Shaping an antibody against a carrier domain

How does an antibody hold a surface where oily side chains sit beside acidic ones? It has to cover the hydrophobic patch without leaving the neighbouring carboxylates cut off from both water and partners. That is the problem posed by our target, a carrier domain-containing protein.

The target sequence is: MTSTAQLTGPALTDLVVSIYRETLGVAELDENSDFYEWGGDSLSAFRITARLEETLGVEVPVALVFAYPSPADLSSVVESDLVQV

The starting antibody Fv is: VH: EVQLVQSGAEVKKPGESLKISCKGSGYTFRYNLIGWVRQMPGKGLEWMGIIYLNVGLPRYSPSFQGQVTISADKSISTAYLQWSSLKASDTAMYYCARLTFYSTSSSPYGYWGQGTLVTVSS VL: QSVLTQPPSVSGAPGQRVTISCTGSSSNFGDGFSVHWYQQLPGTAPKLLIYGNNKRPSGVPDRFSGSKSGTSASLAITGLQSEDEADYYCQSLTSDEDPIVFGGGTKLTVL

Structure prediction before any mutation:
């Protein structure tokens, strides 16, 4: 029973990309786009983590959005930490 | 209990390579990030970068990008800081520290290694 | 690389109250970013003193307290003791290229 997309690889990355696009208001953003380059700030970072928590059911430290500012990098860290399901 | 144990002090000459280590124990599974912090003699703390141990994915401070390599071996819960060619200006205390997740907005460095003193002199 | 400003030193007599400030800009301290404080006793590694602006980890006495308002944070130490003589660092996230930043540090001298 999964209510979300696959929580692995491309599916998780696609989810993160969609959250970034929605939050930053930039449709052309892709998995390699940099959060800072596309105008990310503290408010948008907390919105991203709130959306991730809502969708994945786990808390994501906002520090990760700043440390790993691309959807590809962030998704790889989040995926690895979701190891048990 | 979380513990970070660093490799011992090093005395090196300019141009030599060096790899120092930070071995962790007592970790939970949640977000095992290790940061490296430089403290030059008589100076403050400088964030050098961070690594997520489980994937070995580093992020560098722009001030240290290209100057050091941060890496990990998750099988032994160890992070590394490495120079290919040391300079006298690399003389400093180097700390590792673990990011501790308390909440979405609060992830301090909750645990620190004892430090590794690196002395580079001719 | 430091965008968090601390006074280089503060001093107080035993039993007094001292405060140490940590000031950033709105882009550095934005709403929701927590400020953390570290104590570094002479010759030792830093240790977490205050997290999440105002919370104490286990083992830290309640005479240490923190606060944050806008772009300014403060560490307060009441009942000052000689063993409080140390360097104190604030730390936060930033939305700059250096995502994790320490303040320049404040040396506390107990007279």
């Amino acid at each position: 029973m999964t209510s979300t997309a696959q929580l692995t690889g491309p599916a998780l990355t696609d989810l993160v990309v969609s959250i970034y696009r929605e939050t930053l208001g930039v449709a052309e953003l892709d998995e390699n786009s940099d959060f800072y380059e596309w105008g990310g700030d503290s408010l948008s970072a907390f919105r991203i983590t709130a959306r991730l928590e809502e969708t994945l059911g786990v808390e994501v430290p906002v520090a990760l959005v700043f440390a790993y500012p691309s959807p590809a990098d962030l998704s790889s860290v989040v995926e690895s930490d979701l190891v048990q399901v | 209990e979380v513990q970070l144990v660093q490799s011992g002090a090093e005395v090196k000459k300019p141009g030599e390579s060096l790899k120092i280590s930070c071995k962790g124990s007592g970790y939970t599974f949640r977000y095992n990030l290790i940061g490296w912090v430089r403290q030059m003699p008589g100076k403050g703390l400088e964030w050098m970068g961070i690594i997520y141990l489980n994937v070995g994915l580093p992020r560098y401070s722009p001030s240290f990008q290209g100057q050091v390599t941060i890496s990990a071996d998750k099988s032994i819960s160890t992070a590394y800081l490495q120079w290919s060619s040391l300079k006298a200006s690399d003389t400093a205390m180097y700390y590792c520290a673990r990011l501790t997740f308390y909440s979405t907005s609060s992830s301090p460095y909750g645990y620190w290694g004892q430090g590794t003193l690196v002395t580079v002199s001719s | 690389q430091s965008v968090l400003t601390q006074p280089p030193s503060v001093s107080g007599a035993p039993g007094q109250r001292v405060t140490i400030s940590c000031t950033g800009s709105s882009s550095n301290f934005g709403d929701g970013f927590s400020v953390h404080w570290y104590q570094q006793l002479p010759g030792t590694a830093p240790k977490l003193l205050i997290y999440g602006n105002n919370k104490r980890p286990s083992g830290v006495p309640d005479r240490f307290s923190g606060s944050k308002s806008g772009t300014s944070a403060s560490l307060a130490i009441t009942g000052l003791q000689s063993e409080d003589e140390a360097d104190y660092y604030c730390q936060s996230l930033t939305s700059d290229e250096d995502p994790i930043v320490f303040g320049g540090g404040t040396k506390l001298t107990v007279l």

Every structure and binding outcome here is computed rather than measured. Binder residues carry HC or LC, for heavy or light chain, and are numbered sequentially along each chain. Residues without a prefix belong to the target.

At the start, HC Y31 lies against P61, L64 and V77, while HC R30 forms a salt bridge with D81 and a hydrogen bond to the backbone of E59. CDR-H2 sits by Y68, CDR-H3 reaches F46, and the light chain gathers around F66. This design is our current lead.

1. With HC I50L/Y52F/F101L, the antibody is predicted to perform worse than the current lead. HC L50 gains packing on Y68, but HC F52, lacking a hydroxyl, gives up hydrogen bonds to S80 and the D81 backbone, and HC L101 loses E59. Those losses plausibly outweigh the gain, though we cannot separate them.

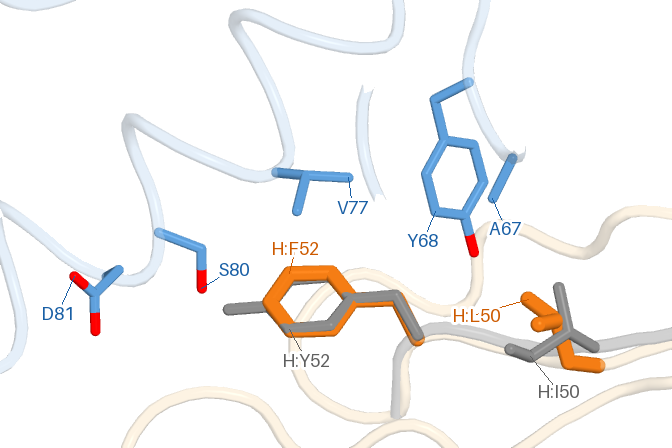
HC Y52F and HC I50L beside Y68, S80 and D81, with old side chains gray, new ones orange and target residues blue. Only one of the repeated predictions is pictured each time, with dashes for its possible hydrogen bonds; the description keeps to bonds found in a majority of the models.

2. With HC L57Y/S107Y and LC G30T, the modelled grip loosens sharply. Beforehand, HC L57 rests on Y68 and D73, HC S107 grazes P61 and A63, and LC G30 has no stable contact. All three grow, so crowding is possible, but the variant cannot be placed reliably enough to tell.

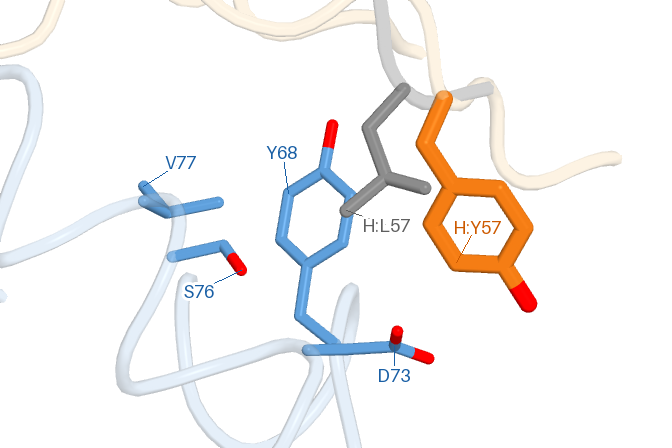
HC L57Y with the target's Y68, D73, S76 and V77.

3. Introducing HC Y52N/V55N/T104V increases predicted affinity. In CDR-H2, the smaller HC N52 keeps hydrogen bonds to Y68 and S80, though it loses the Y68 packing and the bond to D81. HC N55 turns a glancing contact into hydrogen bonds with S76 and packing on S80. In CDR-H3, HC V104 swaps a hydroxyl for a methyl, keeps F46 and the backbone bond to V62, and trades T49 for E59. Amides beside serines and a methyl beside an aromatic ring make chemical sense, but the credit is shared. This becomes the current lead.

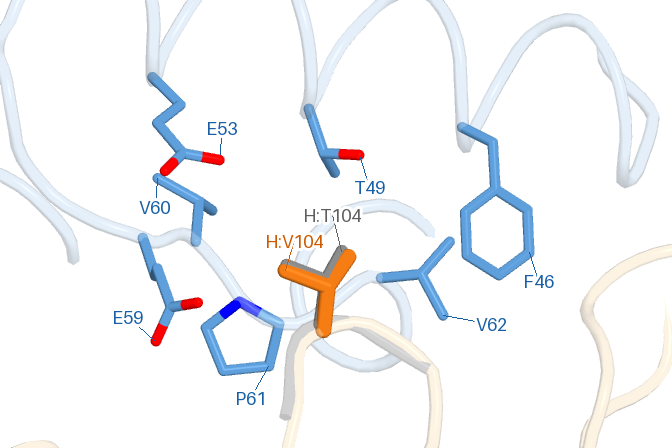
HC T104V among F46, T49, E59 and V62.

4. The form carrying HC N32R and LC E97R is predicted to perform far worse than the current lead. Neither original residue, in CDR-H1 and CDR-L3 respectively, holds the target steadily. No trustworthy complex emerges for the variant, so contacts cannot explain the drop.

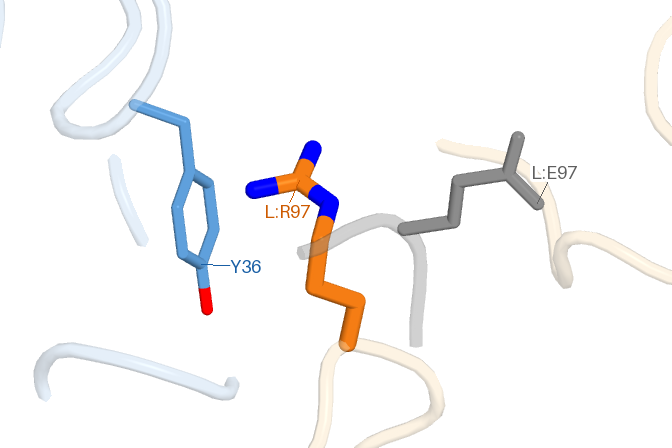
LC E97R and the target's Y36.

5. With HC N32R and LC D96N/E97R, the computed grip loosens greatly. The added substitution neutralizes an aspartate that only brushes Y36, and again the binding arrangement is uncertain. Suspicion falls on one or both of the arginines shared with the previous variant.

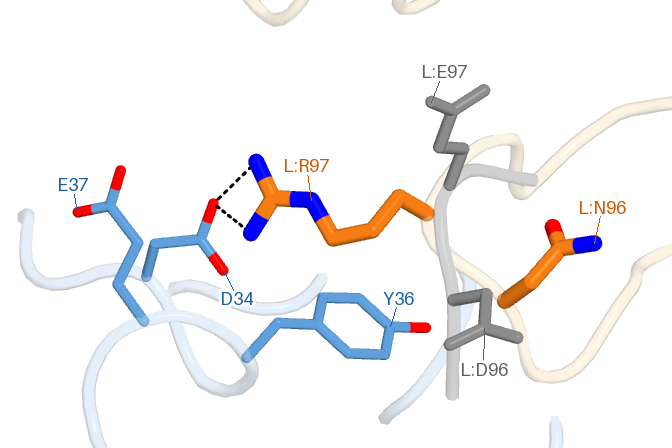
LC D96N/E97R with D34, Y36 and E37.

6. Introducing HC Y31F/N55M raises the expected affinity. HC F31 loses the hydroxyl's bond to the E59 backbone but still covers P61, L64 and D81. HC M55 replaces hydrogen bonds to S76 with packing. Nearby, HC N54 settles against S80 as HC N52 loses its bond there. Nonpolar contact seems sufficient at both substituted positions, and the pair is carried forward.

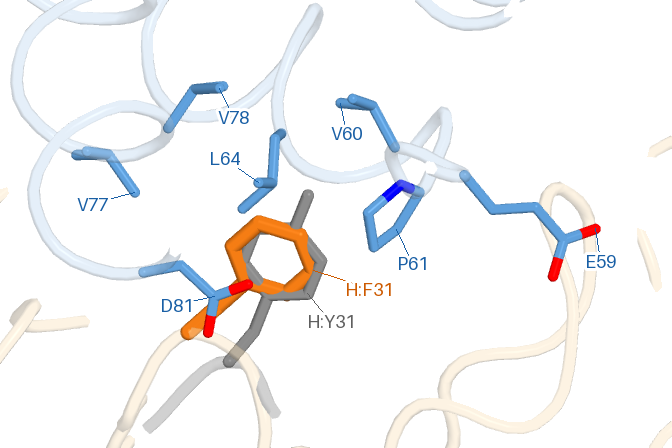
HC Y31F beside E59, P61, L64 and D81.

7. Against the target, HC N52L/S105F with LC S95M is predicted to fare far worse than the current lead. Yet each new side chain touches more: HC L52 adds packing on Y68, HC F105 adds V62, and LC M95 adds F35 and Y36. Elsewhere, HC F31 loses its backbone bond to D81 and HC F101 leaves E59. The extra hydrophobic bulk may be shifting the rest of the interface.

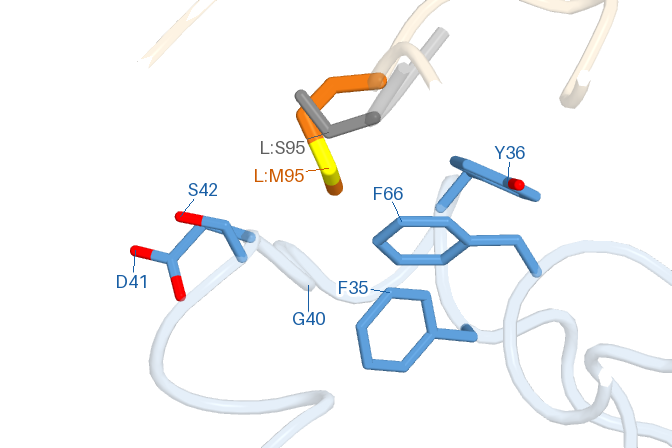
LC S95M among F35, Y36, D41 and F66.

8. With HC V104Y and LC D96E, the modelled grip becomes much looser. The tyrosine keeps F46 and the V62 backbone bond, and adds a backbone bond to E59, but loses T49. LC E96 only skims Y36, as the aspartate does. Packing on S80 and F66 slips elsewhere, so perhaps the large ring disturbs how the antibody sits.

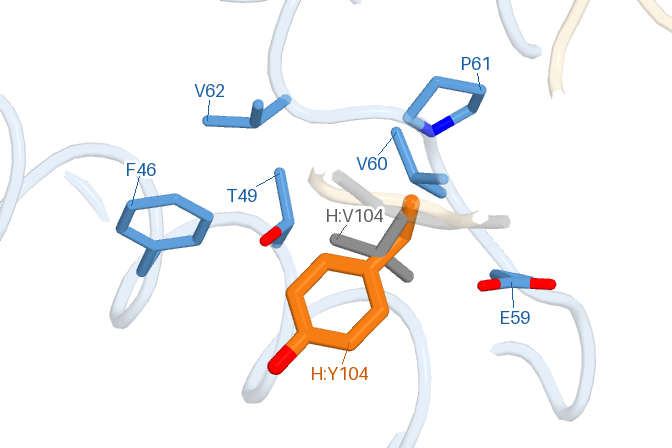
HC V104Y with F46, T49, E59 and V62.

9. Introducing LC T94D/D96G leaves predicted affinity about the same. Before and after, these CDR-L3 positions make only fleeting contact around F66 and Y36, which may be why moving a negative charge between them matters little. The current lead stays.

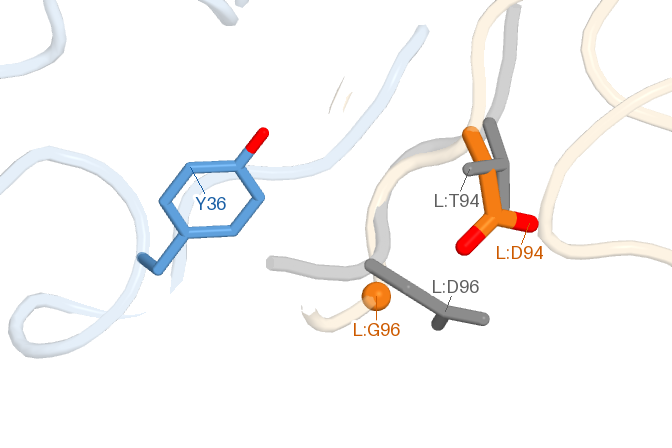
LC T94D/D96G near Y36.

10. The form with HC V104Y and LC F33Y is expected to perform far worse than the current lead. HC Y104 again loses T49, and in CDR-L1, LC Y33 keeps S42 and F66 but loses F46. Farther off, HC R30 loses its bonds to E59 and D81. Two large drops now involve HC Y104, which suggests a poor fit, although it never appears alone.

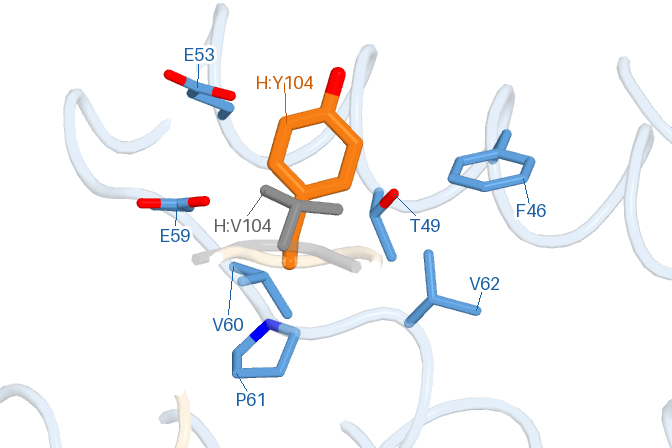
HC V104Y beside F46, T49, E53 and E59.

11. The predicted grip of the HC R30L/N54K variant weakens greatly. Leucine finds V85, but it can reproduce neither the arginine's salt bridge with D81 nor its bond to E59. HC K54 exchanges the asparagine's contacts with S80 and Q84 for a bond to the S80 backbone. Thinning this polar network is the likely cost.

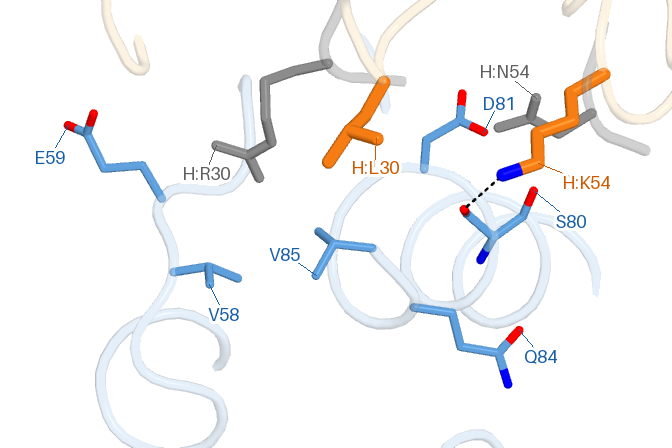
HC R30L/N54K with E59, S80, D81, Q84 and V85.

12. Introducing LC D96N/E97R increases computed affinity. Where two acidic residues hardly engage the target, LC N96 now bonds to Y36 through its backbone, and LC R97 lies against Y36 and forms a salt bridge with D34. Positive charge plausibly suits this acidic edge, and the variant becomes the current lead. Recall that variant 5 contains this same pair. That points to HC N32R as the trouble there, although the lead has changed in between.

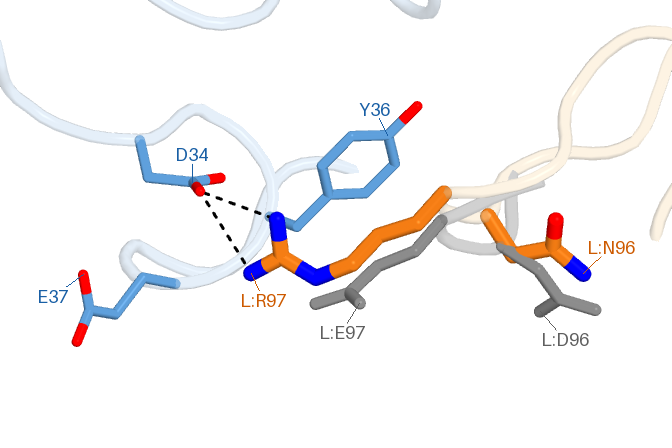
LC D96N/E97R beside the target's D34, Y36 and E37.

13. The HC R30K/L57F/V104I form is predicted to perform far worse than the current lead. HC F57 keeps the leucine's contacts, and HC I104 keeps the valine's while adding E59. The conspicuous change is HC K30, which loses the E59 bond and scarcely reaches D81. Charge alone seems insufficient here: arginine's longer reach and branched tip may be what link those partners.

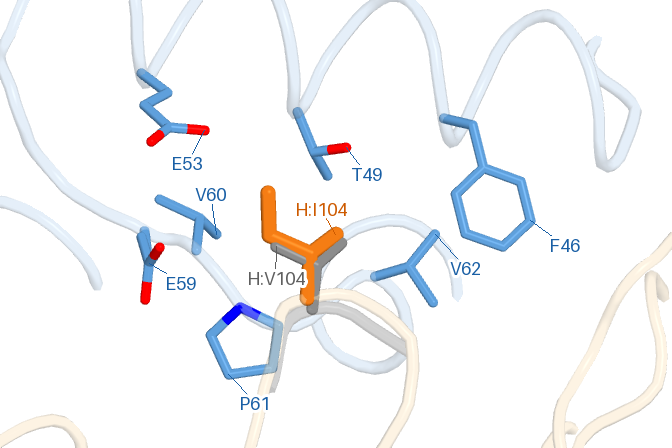
HC V104I among F46, T49, E59 and V62.

14. With HC R30N/L57Q, the modelled grip slackens sharply. HC Q57 stays on Y68 and converts packing on D73 into a hydrogen bond, while the short HC N30 loses both the D81 salt bridge and the E59 bond. Nearby CDR-H2 packing also rearranges. Every replacement of HC R30 accompanies a large drop, which implicates the arginine's loss without isolating it.

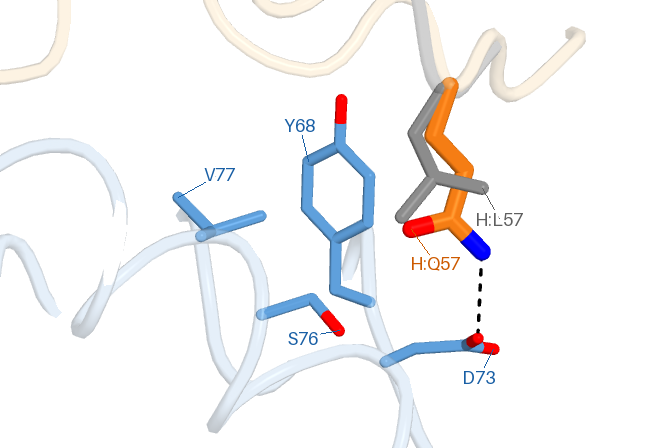
HC L57Q beside Y68, D73, S76 and V77.

15. Introducing HC L33Y and LC S95R decreases predicted affinity. HC Y33 extends beyond L64 to Y68 and V77 and bonds to D81, but HC R30 and HC F31 lose their own bonds to that aspartate. LC R95 leaves S42 and F66 for G40 and D41. The new contacts appear to displace more useful ones.

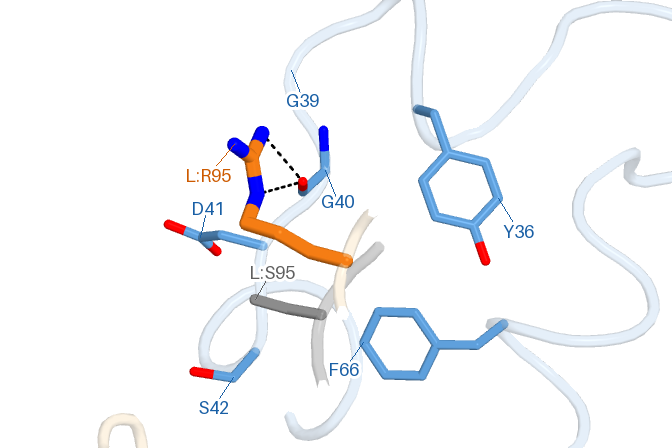
LC S95R with G40, D41, S42 and F66.

16. The HC F31G/V104T form is predicted to perform worse than the current lead. Glycine gives up the ring's packing on P61, L64 and D81, and neighbouring HC R30 loses its bonds too. HC T104 keeps the valine's contacts and adds hydrogen bonds to E59, apparently without making up the difference. The ring may both cover the patch and steady the arginine.

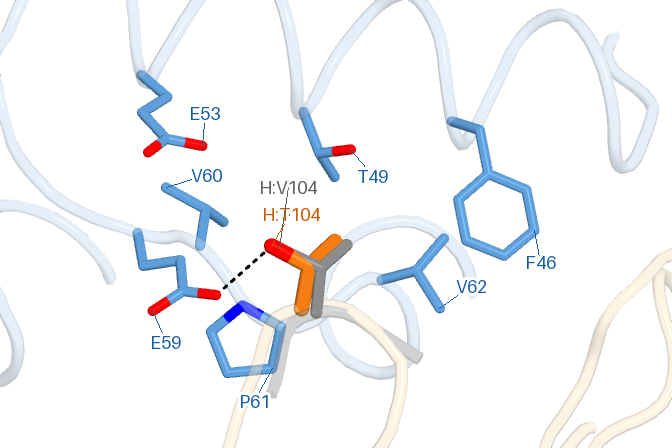
HC V104T beside F46, T49, E59 and V62.

The best design overall is variant 12, which carries HC Y31F/Y52N/V55M/T104V and LC D96N/E97R relative to the start. It is predicted to bind far better than the starting antibody, and its interface is modelled with confidence.

Its sequence is: VH: EVQLVQSGAEVKKPGESLKISCKGSGYTFRFNLIGWVRQMPGKGLEWMGIINLNMGLPRYSPSFQGQVTISADKSISTAYLQWSSLKASDTAMYYCARLTFYSVSSSPYGYWGQGTLVTVSS VL: QSVLTQPPSVSGAPGQRVTISCTGSSSNFGDGFSVHWYQQLPGTAPKLLIYGNNKRPSGVPDRFSGSKSGTSASLAITGLQSEDEADYYCQSLTSNRDPIVFGGGTKLTVL

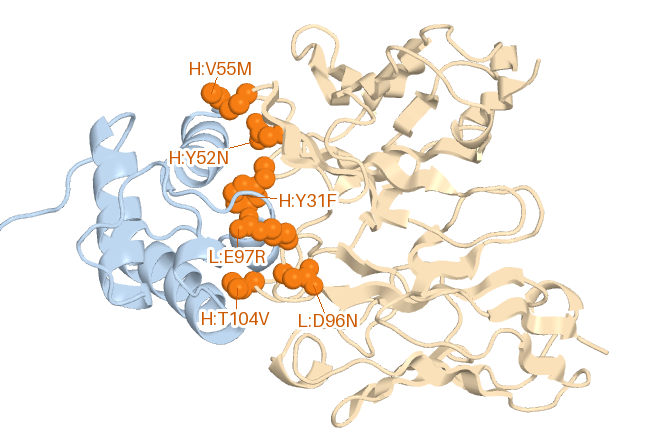
The whole final complex, with the target pale blue, the binder pale orange and side chains that differ from the start as orange spheres.

So what does this target want? Substitutions come in groups here, so single-position preferences remain inferences. In the middle, the predictions favor nonpolar cover: an aromatic ring at HC 31 over P61 and L64, leucine at HC 57 on Y68, phenylalanine at LC 33 against F46 and F66, and a compact valine at HC 104, whose backbone pairs with V62.

Around that core, they favor arginines facing the acids, HC R30 at D81 and LC R97 at D34, with neutral LC N96 beside Y36. Near S80, they favor small amides at HC 52 and HC 54, with methionine packing from HC 55.

They disfavor replacing HC R30, even with lysine, removing the ring at HC 31, and placing arginine at HC 32 or tyrosine at HC 104. They also warn against larger side chains that win new contacts at the expense of those already holding the interface together.